A minibinder against a Bacillaceae phospholipase

The target was a phospholipase from the Bacillaceae, possibly a single domain of a larger protein. Its site combined a helical stretch, rich in aromatic and other nonpolar side chains, with neighbouring loops. The starting binder was a helical protein of 81 residues.

Target sequence: MPRKRKDRRIRRPGFCVFPGYRYCGPGCSGPGEPINAVDAACRAHDECYRIKKDYCACDRAFLKRLKKLQTPETQEGRHAHTLYQYMKVQKTFTCF

Starting binder: GSSEEFRRLMREFMRLMIEEMKRLEDREGFMEAMFLIFVLIGNGDYDRALEALDYLAEEYGFSKEFVEAMRKLIEFMKENQ

A model of the two together, with the target as the first chain:
Amino acid sequence: MPRKRKDRRIRRPGFCVFPGYRYCGPGCSGPGEPINAVDAACRAHDECYRIKKDYCACDRAFLKRLKKLQTPETQEGRHAHTLYQYMKVQKTFTCF
Amino acid sequence: GSSEEFRRLMREFMRLMIEEMKRLEDREGFMEAMFLIFVLIGNGDYDRALEALDYLAEEYGFSKEFVEAMRKLIEFMKENQ
């Protein structure tokens, strides 16, 4: 059975790449406090995109921060790793 | 050289990605698909990225031109890693 929101073509605000995250993903922009360090890094990256217009520099800074947050021992660290892999590819485009 | 070929493939892919985002009604689905494929590319899992591209193209209705541009770029990356 199709869900009410899907049938009504209700526009959803953005795409958050991990459950519960508030700032990681296109259009994933809160509200509220970041839920962890990775989410805080995503918020900083969103703000960098909004202010500086130097997307290459924003992506490089984000990658450096994500690299430090990676660990296989926690869900947050595994999310950092997933984002790191994605962002390596995205940086190739924004620094092109 | 291969650097010039990479730049050519990148420009074609970027142009078609922008056009695809404008064409598709389900932008959220498109972005989710791109996220999944880019993660596989970032991990160096090029064969799985190509398989995911084919599957997601059918699921989300990506244009043949976009799929071919992305395939060429992934195949180039695989051959020149």
């Amino acid at each position: 059975m199709p869900r009410k929101r899907k049938d009504r073509r209700i526009r959803r605000p953005g795409f958050c790449v991990f459950p519960g995250y508030r700032y990681c993903g296109p259009g994933c922009s809160g509200p509220g406090e970041p839920i962890n360090a990775v989410d805080a890094a995503c918020r900083a990256h969103d703000e960098c995109y909004r202010i500086k217009k130097d997307y290459c520099a924003c992506d490089r800074a984000f990658l450096k921060r994500l690299k430090k947050l990676q660990t296989p021992e926690t869900q947050e660290g595994r999310h950092a790793h997933t984002l790191y892999q994605y962002m390596k590819v995205q940086k190739t485009f924004t620094c092109f | 050289g291969s650097s010039e070929e990479f730049r050519r493939l990148m420009r074609e892919f970027m142009r078609l990605m922008i056009e695809e985002m404008k064409r598709l009604e389900d932008r959220e689905g498109f972005m989710e698909a791109m996220f999944l494929i880019f993660v596989l590319i970032g991990n160096g899992d090029y064969d799985r990225a190509l398989e995911a591209l084919d599957y997601l193209a059918e699921e989300y209705g990506f244009s043949k031109e976009f799929v071919e541009a992305m395939r060429k770029l992934i195949e180039f990356m695989k051959e020149n890693q």

The target's helical stretch presented Thr82, Gln85, Tyr86, Lys88, Val89, Thr92 and Phe93, while its loops supplied Phe15, Val17, Pro26 and Phe96. All structures and binding changes described here were computed, and none was measured. Each trial made two swaps in the best binder so far, called the incumbent, and was compared with it.

Trial 1. Phe13→Leu and Phe35→Glu changed two aromatic residues of the starting binder. Phe13, in helix 1, had touched the target's Phe93, and Phe35, in helix 2, had lain against its Phe15, Val17, Thr82 and Tyr86. The modelled interaction became much weaker, and the variant had no reliable placement. A carboxylate in that largely nonpolar patch was probably costly, although the lost ring at position 13 may have contributed.

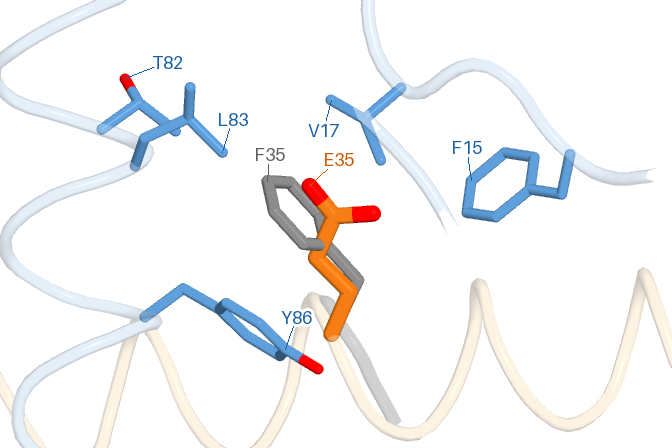
Phe35→Glu overlaid on the earlier pose near Phe15, Val17, Thr82 and Tyr86, with the old side chain gray, the new one orange and target residues blue. Only one of the repeated predictions is pictured each time, with dashes for its possible hydrogen bonds; a bond that most other predictions lack is treated as absent in the text.

Trial 2. Phe38→Tyr and Ile41→Leu both fell in helix 2. Phe38 had rested against the target's Tyr86, Val89 and Phe93, and Ile41 against Val89. The pair was predicted to weaken binding greatly, leaving the binder's position uncertain. Both swaps were conservative, which suggested a close fit with little room for an added hydroxyl or a shifted branch.

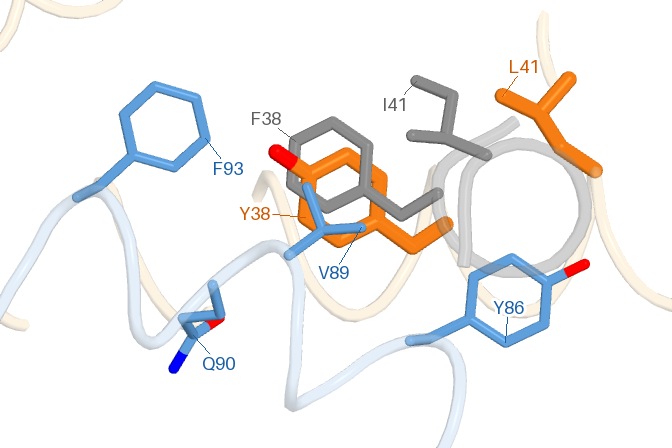
Phe38→Tyr and Ile41→Leu beside the target's Tyr86, Val89 and Phe93.

Trial 3. Met10→Lys, in helix 1, replaced a side chain touching the target's Thr92, Phe93 and Phe96, while Glu68→Asp, in helix 4, lay outside the interface. The modelled interaction got stronger, and this variant became the incumbent. Lys10 hydrogen-bonded to the backbone of Thr92 and still touched Phe93, although the binder's Phe6 lost Thr92 and its Arg11 and Met14 lost Phe96. Lysine offers a nonpolar stem with a hydrogen-bond donor at its tip, a plausible source of the gain, but Asp68 was never tested separately.

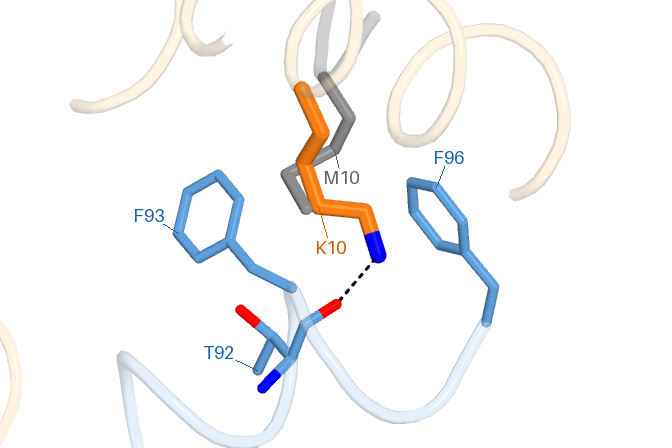
Met10→Lys beside the target's Thr92, Phe93 and Phe96.

Trial 4. Glu25→Ile altered the loop after helix 1, and Glu58→Arg altered helix 3. Neither glutamate had been in lasting contact with the target. Predicted binding weakened sharply. The new side chains made no lasting contact either, so the interface offered no explanation.

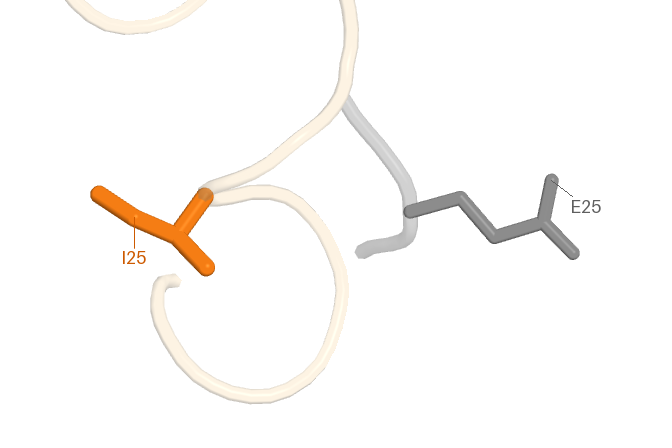
Glu25→Ile with the old binder overlaid on the new pose and no target residue close enough to draw.

Trial 5. Glu32→Ala shortened a helix 2 residue that touched the target's Phe15, and Glu51→Ser changed a helix 3 residue away from the interface. The modelled interaction stayed about the same, and the incumbent was kept. Ala32 still reached Phe15, and Ser51 made no contact. The part of residue 32 nearest the backbone apparently sufficed, without the carboxylate.

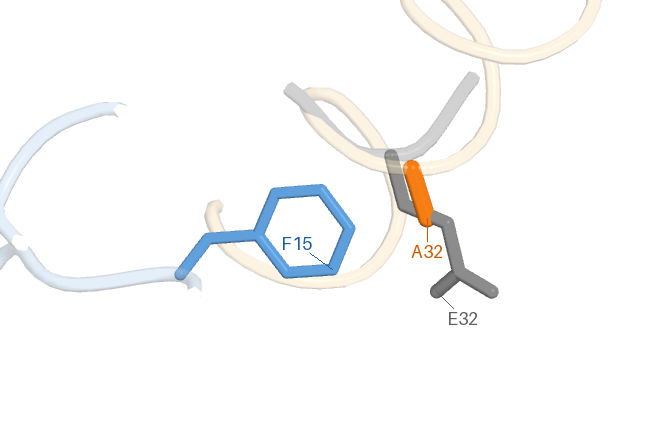
Glu32→Ala beside the target's Phe15.

Trial 6. Phe38→Asp and Val39→Arg put charges at adjacent positions of helix 2. Phe38 had met the target's Tyr86, Val89 and Phe93, and Val39 its Thr82 and Tyr86. A large weakening of binding was predicted, with no dependable pose. Either charge would probably have had to shed water against a mostly nonpolar surface, with little compensation.

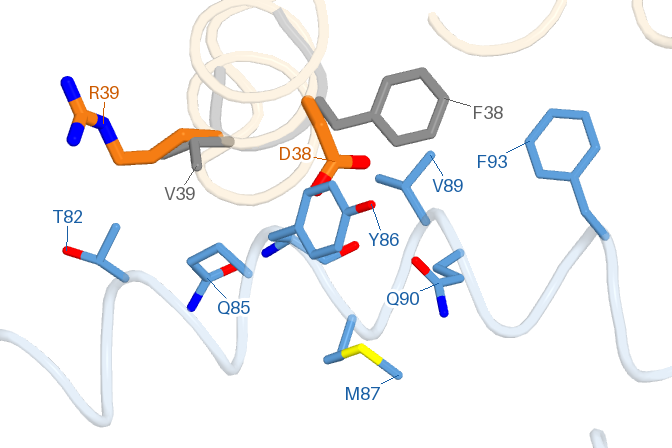
Phe38→Asp and Val39→Arg overlaid on the earlier pose near the target's Thr82, Tyr86, Val89 and Phe93.

Trial 7. Ile41→Val trimmed a carbon from a side chain touching the target's Val89. Glu59→Asp shortened a helix 3 residue that only grazed the target's Arg3. The modelled interaction got far weaker, and the binder could not be placed with confidence. Poorer cover of Val89 seemed the likelier cause, given the marginal contact at position 59.

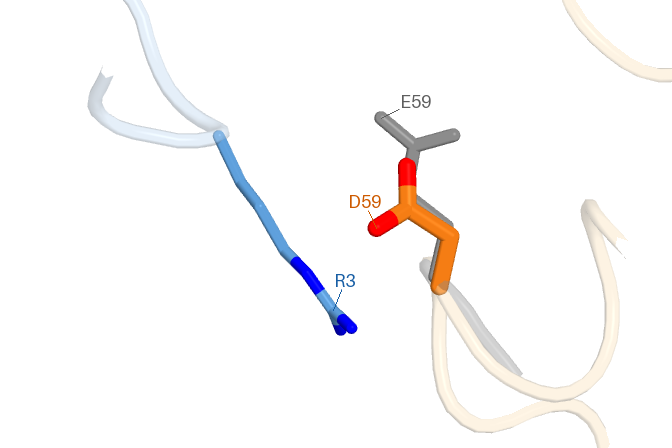
Glu59→Asp overlaid on the earlier pose near the target's Arg3.

Trial 8. Lys10→Arg changed the residue that hydrogen-bonded to the target's Thr92 and touched Phe93. Met31→Leu, in helix 2, changed one lying against the target's Phe15 and Pro26. Together they were predicted to weaken binding greatly. Arg10 kept both contacts and added Phe96, and the binder's Phe6 regained Thr92, but Leu31 reached only Pro26. Branched leucine may have lacked methionine's reach toward Phe15, though a cost from arginine could not be excluded.

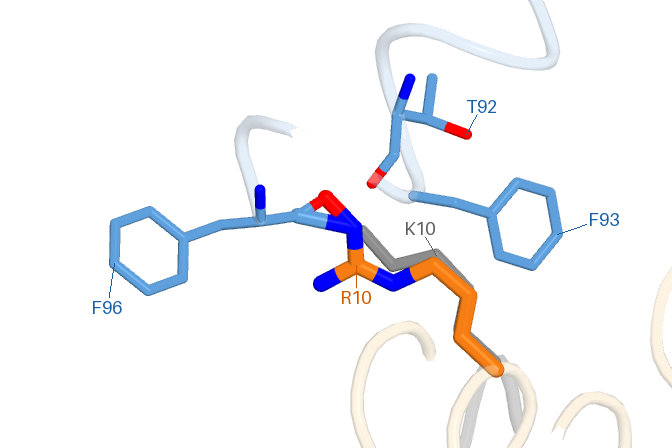
Lys10→Arg beside the target's Thr92, Phe93 and Phe96.

Trial 9. Phe38→Leu removed the ring that met the target's Tyr86, Val89 and Phe93. Tyr60→Asn, in helix 3, removed one that merely brushed the target's Arg3. Predicted binding was much weaker, and no trustworthy pose emerged. Leucine is nonpolar but lacks phenylalanine's broad, flat face, so shape probably mattered at position 38.

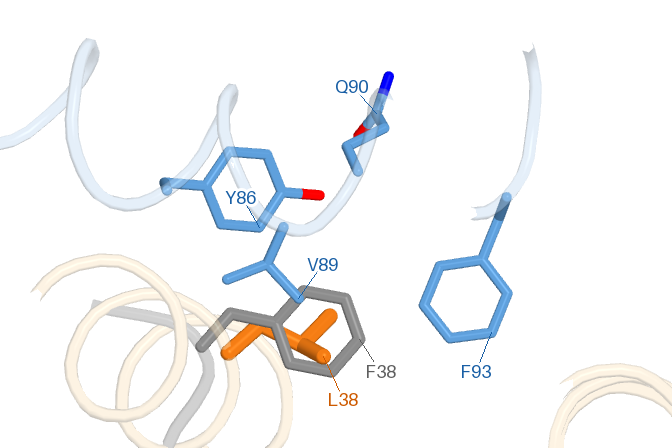
Phe38→Leu overlaid on the earlier pose near the target's Tyr86, Val89 and Phe93.

Trial 10. Glu32→Tyr enlarged the residue beside the target's Phe15, while Val39→Ala shrank the one against its Thr82 and Tyr86. The modelled interaction weakened greatly, and the binding position became uncertain. Alanine may have left a gap at position 39, or tyrosine may have crowded Phe15. The tolerance of alanine at position 32 had said nothing about a bulky ring there.

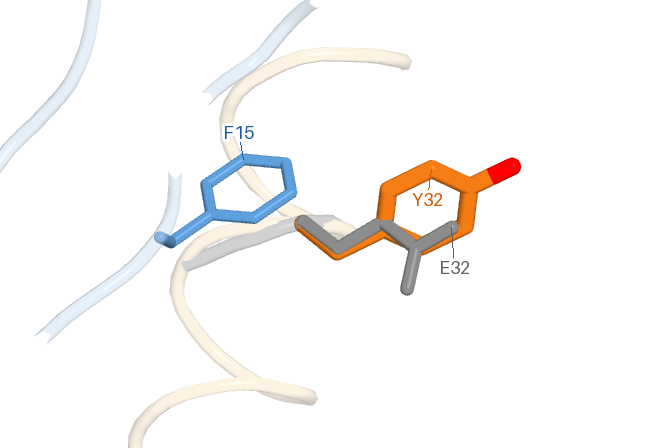
Glu32→Tyr overlaid on the earlier pose near the target's Phe15.

Trial 11. Glu28→Asp and Gly42→Asn lay toward opposite ends of helix 2. Glu28 had skimmed the target's Arg12 and Gly14, and the backbone of Gly42 had hydrogen-bonded to its Lys88. These swaps were predicted to weaken binding severely, and gave no reliable arrangement. Glycine lets a backbone approach closely and adopt angles that are awkward for other residues, so its loss was a plausible cause.

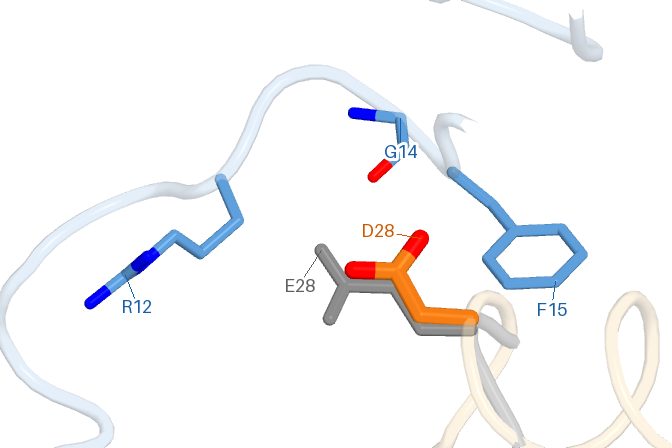
Glu28→Asp overlaid on the earlier pose near the target's Arg12, Gly14 and Phe15.

Trial 12. Met14→Val shortened a helix 1 residue touching the target's Phe93, and Asp26→Tyr replaced a loop residue in faint contact with its Arg3. The modelled interaction was far weaker. The binder shifted, with Val14 still on Phe93 and Tyr26 against the target's Arg11. Valine suits helices less well than methionine, and tyrosine removed a negative charge near a basic stretch of the target; either might have disturbed the fit.

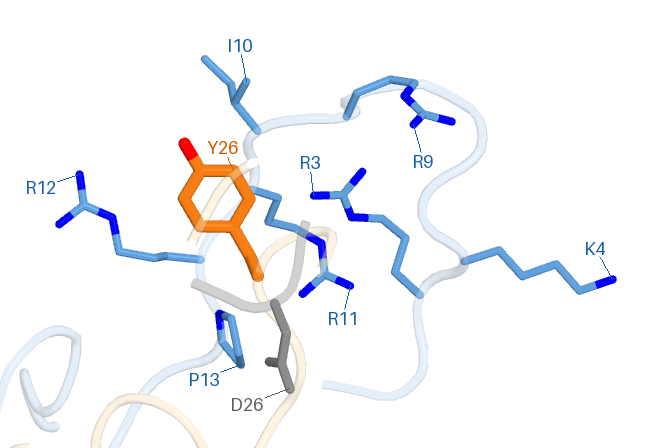
Asp26→Tyr near the target's Arg3, Arg11 and Arg12.

Trial 13. Glu25→Trp put a large ring at a loop position without lasting target contact, and Ile41→Leu again reshaped the side chain on the target's Val89. Binding was predicted to weaken markedly. The pose moved, Trp25 found no steady partner, and Leu41 only just reached Val89. That loosened contact suggested a preference for isoleucine's shape, although Trp25 may have shared responsibility.

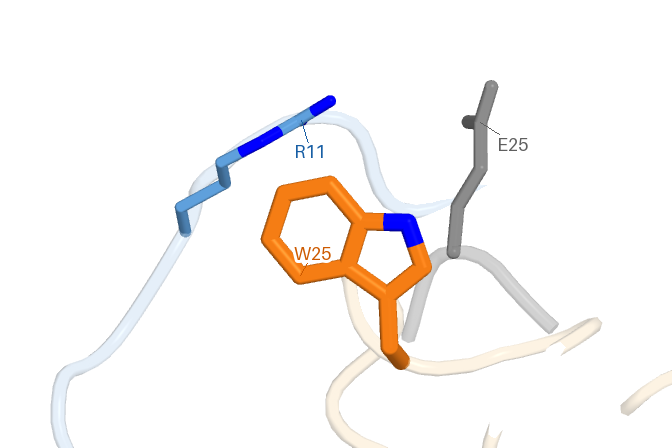
Glu25→Trp near the target's Arg11, with the old binder overlaid on the new pose.

Trial 14. Glu32→Met changed the neighbour of the target's Phe15, and Leu73→Tyr changed a helix 4 residue touching its Phe93. The modelled interaction became much weaker, with no dependable placement. The binder's Lys10, Phe13, Met14 and Phe38 already surrounded Phe93, so tyrosine may not have fitted among them. The effect of Met32 remained unresolved.

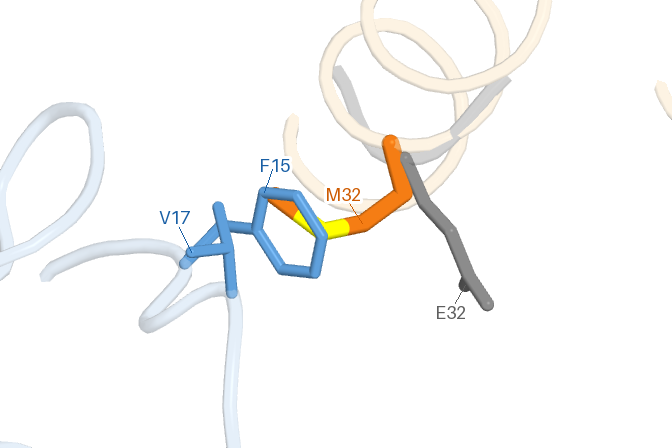
Glu32→Met overlaid on the earlier pose near the target's Phe15 and Val17.

Trial 15. Glu59→Trp and Tyr60→Gln replaced two helix 3 residues that had each grazed the target's Arg3. Predicted binding was essentially unchanged, so the incumbent stood. Neither new residue held a target contact, while the binder's Phe6 regained the target's Thr92. The light contacts with Arg3 appeared dispensable, which pointed further toward Leu38 as the problem in trial 9.

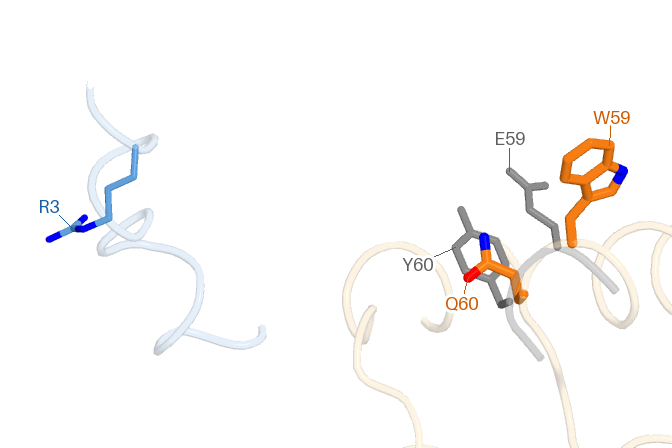
Glu59→Trp and Tyr60→Gln near the target's Arg3.

Trial 16. Glu25→Trp, at the loop position without a target partner, was paired with Leu73→Arg, where leucine had touched the target's Phe93. The modelled interaction got far weaker, and the pose was uncertain. A charge among the nonpolar groups around Phe93 was probably unfavorable. However, every variant lacking Glu25 had also fared poorly, so that swap remained suspect.

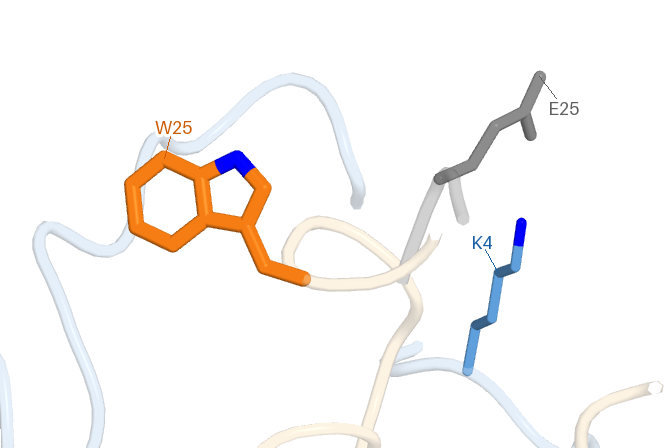
Glu25→Trp overlaid on the earlier pose near the target's Lys4.

Trial 17. Ile41→Val, at the contact with the target's Val89, was combined with Glu59→Trp, at the faint contact with its Arg3. The prediction was for greatly weakened binding, without a settled position. Because Trp59 had been tolerated in trial 15, and Val41 had also featured in trial 7, the shortened side chain at position 41 was the probable cause.

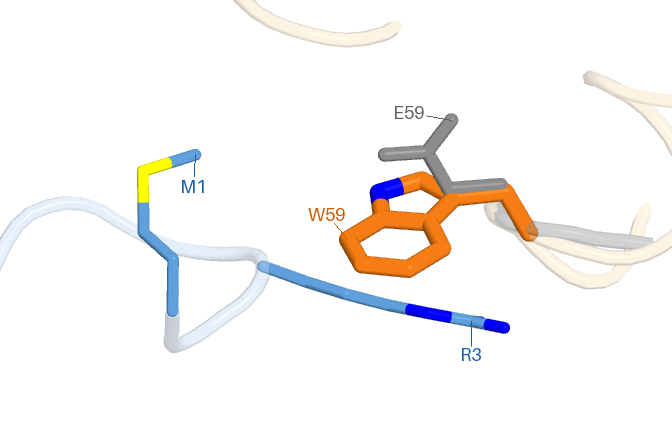
Glu59→Trp overlaid on the earlier pose near the target's Met1 and Arg3.

Trial 18. Glu28→Asp shortened the residue skimming the target's Arg12 and Gly14, and Phe38→Leu removed the ring against its Tyr86, Val89 and Phe93. The modelled interaction weakened steeply, and no reliable pose was found. This fitted a need for phenylalanine at position 38, although Asp28 had itself appeared only in poorly performing variants.

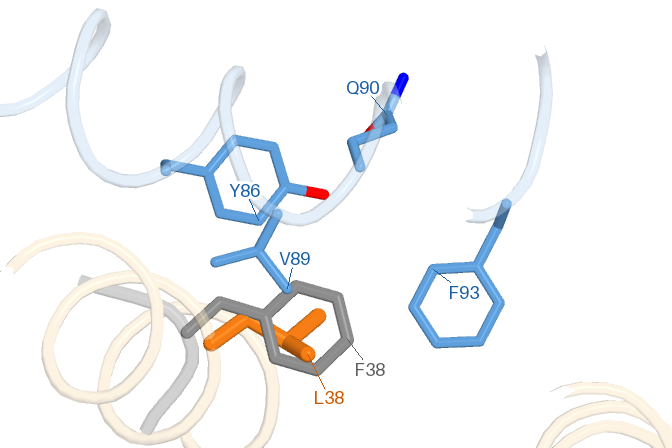
Phe38→Leu overlaid on the earlier pose near the target's Tyr86, Val89 and Phe93.

Trial 19. Glu28→Asn neutralized the residue skimming the target's Arg12 and Gly14, and Glu58→Arg reversed a charge outside the interface. The pair was predicted to strengthen binding, and the variant became the incumbent. Asn28 lightly touched the target's Gly14 and Phe15, Arg58 had no lasting partner, and the binder's Phe6 regained the target's Thr92. These small changes did not clearly explain the gain or assign it to either swap. Arg58's presence here did make Ile25 the likelier liability in trial 4.

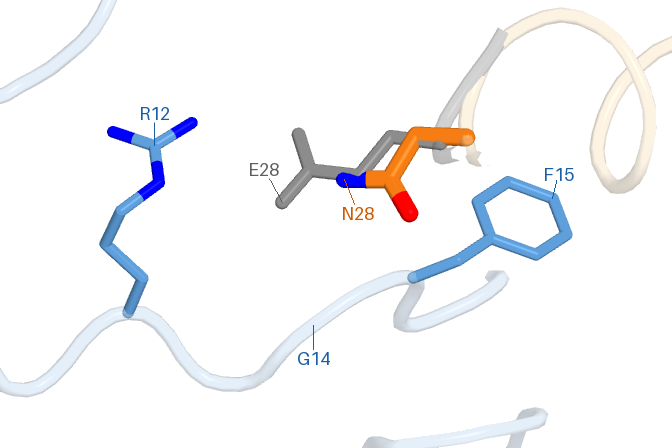
Glu28→Asn near the target's Arg12, Gly14 and Phe15.

The variant from trial 19 was the best overall, carrying Met10→Lys, Glu28→Asn, Glu58→Arg and Glu68→Asp. Its predicted binding was far stronger than the starting design's, and its interface was modelled with confidence. In that model, the binder's Lys10 also touched the target's Phe96, Phe35 also reached Leu83, and Glu59 formed a salt bridge with Arg3.

Final binder: GSSEEFRRLKREFMRLMIEEMKRLEDRNGFMEAMFLIFVLIGNGDYDRALEALDYLAREYGFSKEFVDAMRKLIEFMKENQ

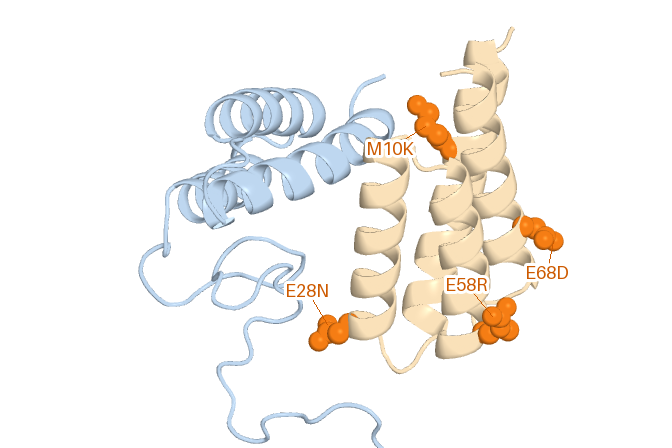
The final complex, with the target pale blue, the binder pale orange and side chains that differ from the start as orange spheres.

The predictions favored a closely fitted nonpolar face on binder helix 2, though paired swaps left each position's share an inference. That face had phenylalanine at 35 against the target's Phe15, Val17 and Tyr86, and phenylalanine at 38 against Tyr86, Val89 and Phe93. Valine at 39 met the target's Thr82 and Tyr86, and isoleucine at 41 covered Val89. At its ends, methionine at 31 reached the target's Phe15 and Pro26, and glycine at 42 offered its backbone to Lys88.

Around the target's Phe93, the predictions favored keeping the binder's Phe13, Met14 and Leu73, with lysine at 10 hydrogen-bonding to the backbone of the target's Thr92. At the margins they accepted asparagine at binder position 28, alanine at 32 and replacements at 59 and 60. They argued against charges in the nonpolar contacts, against even conservative reshaping at 38 and 41, and, less certainly, against large hydrophobic residues in place of the binder's acidic loop residues Glu25 and Asp26.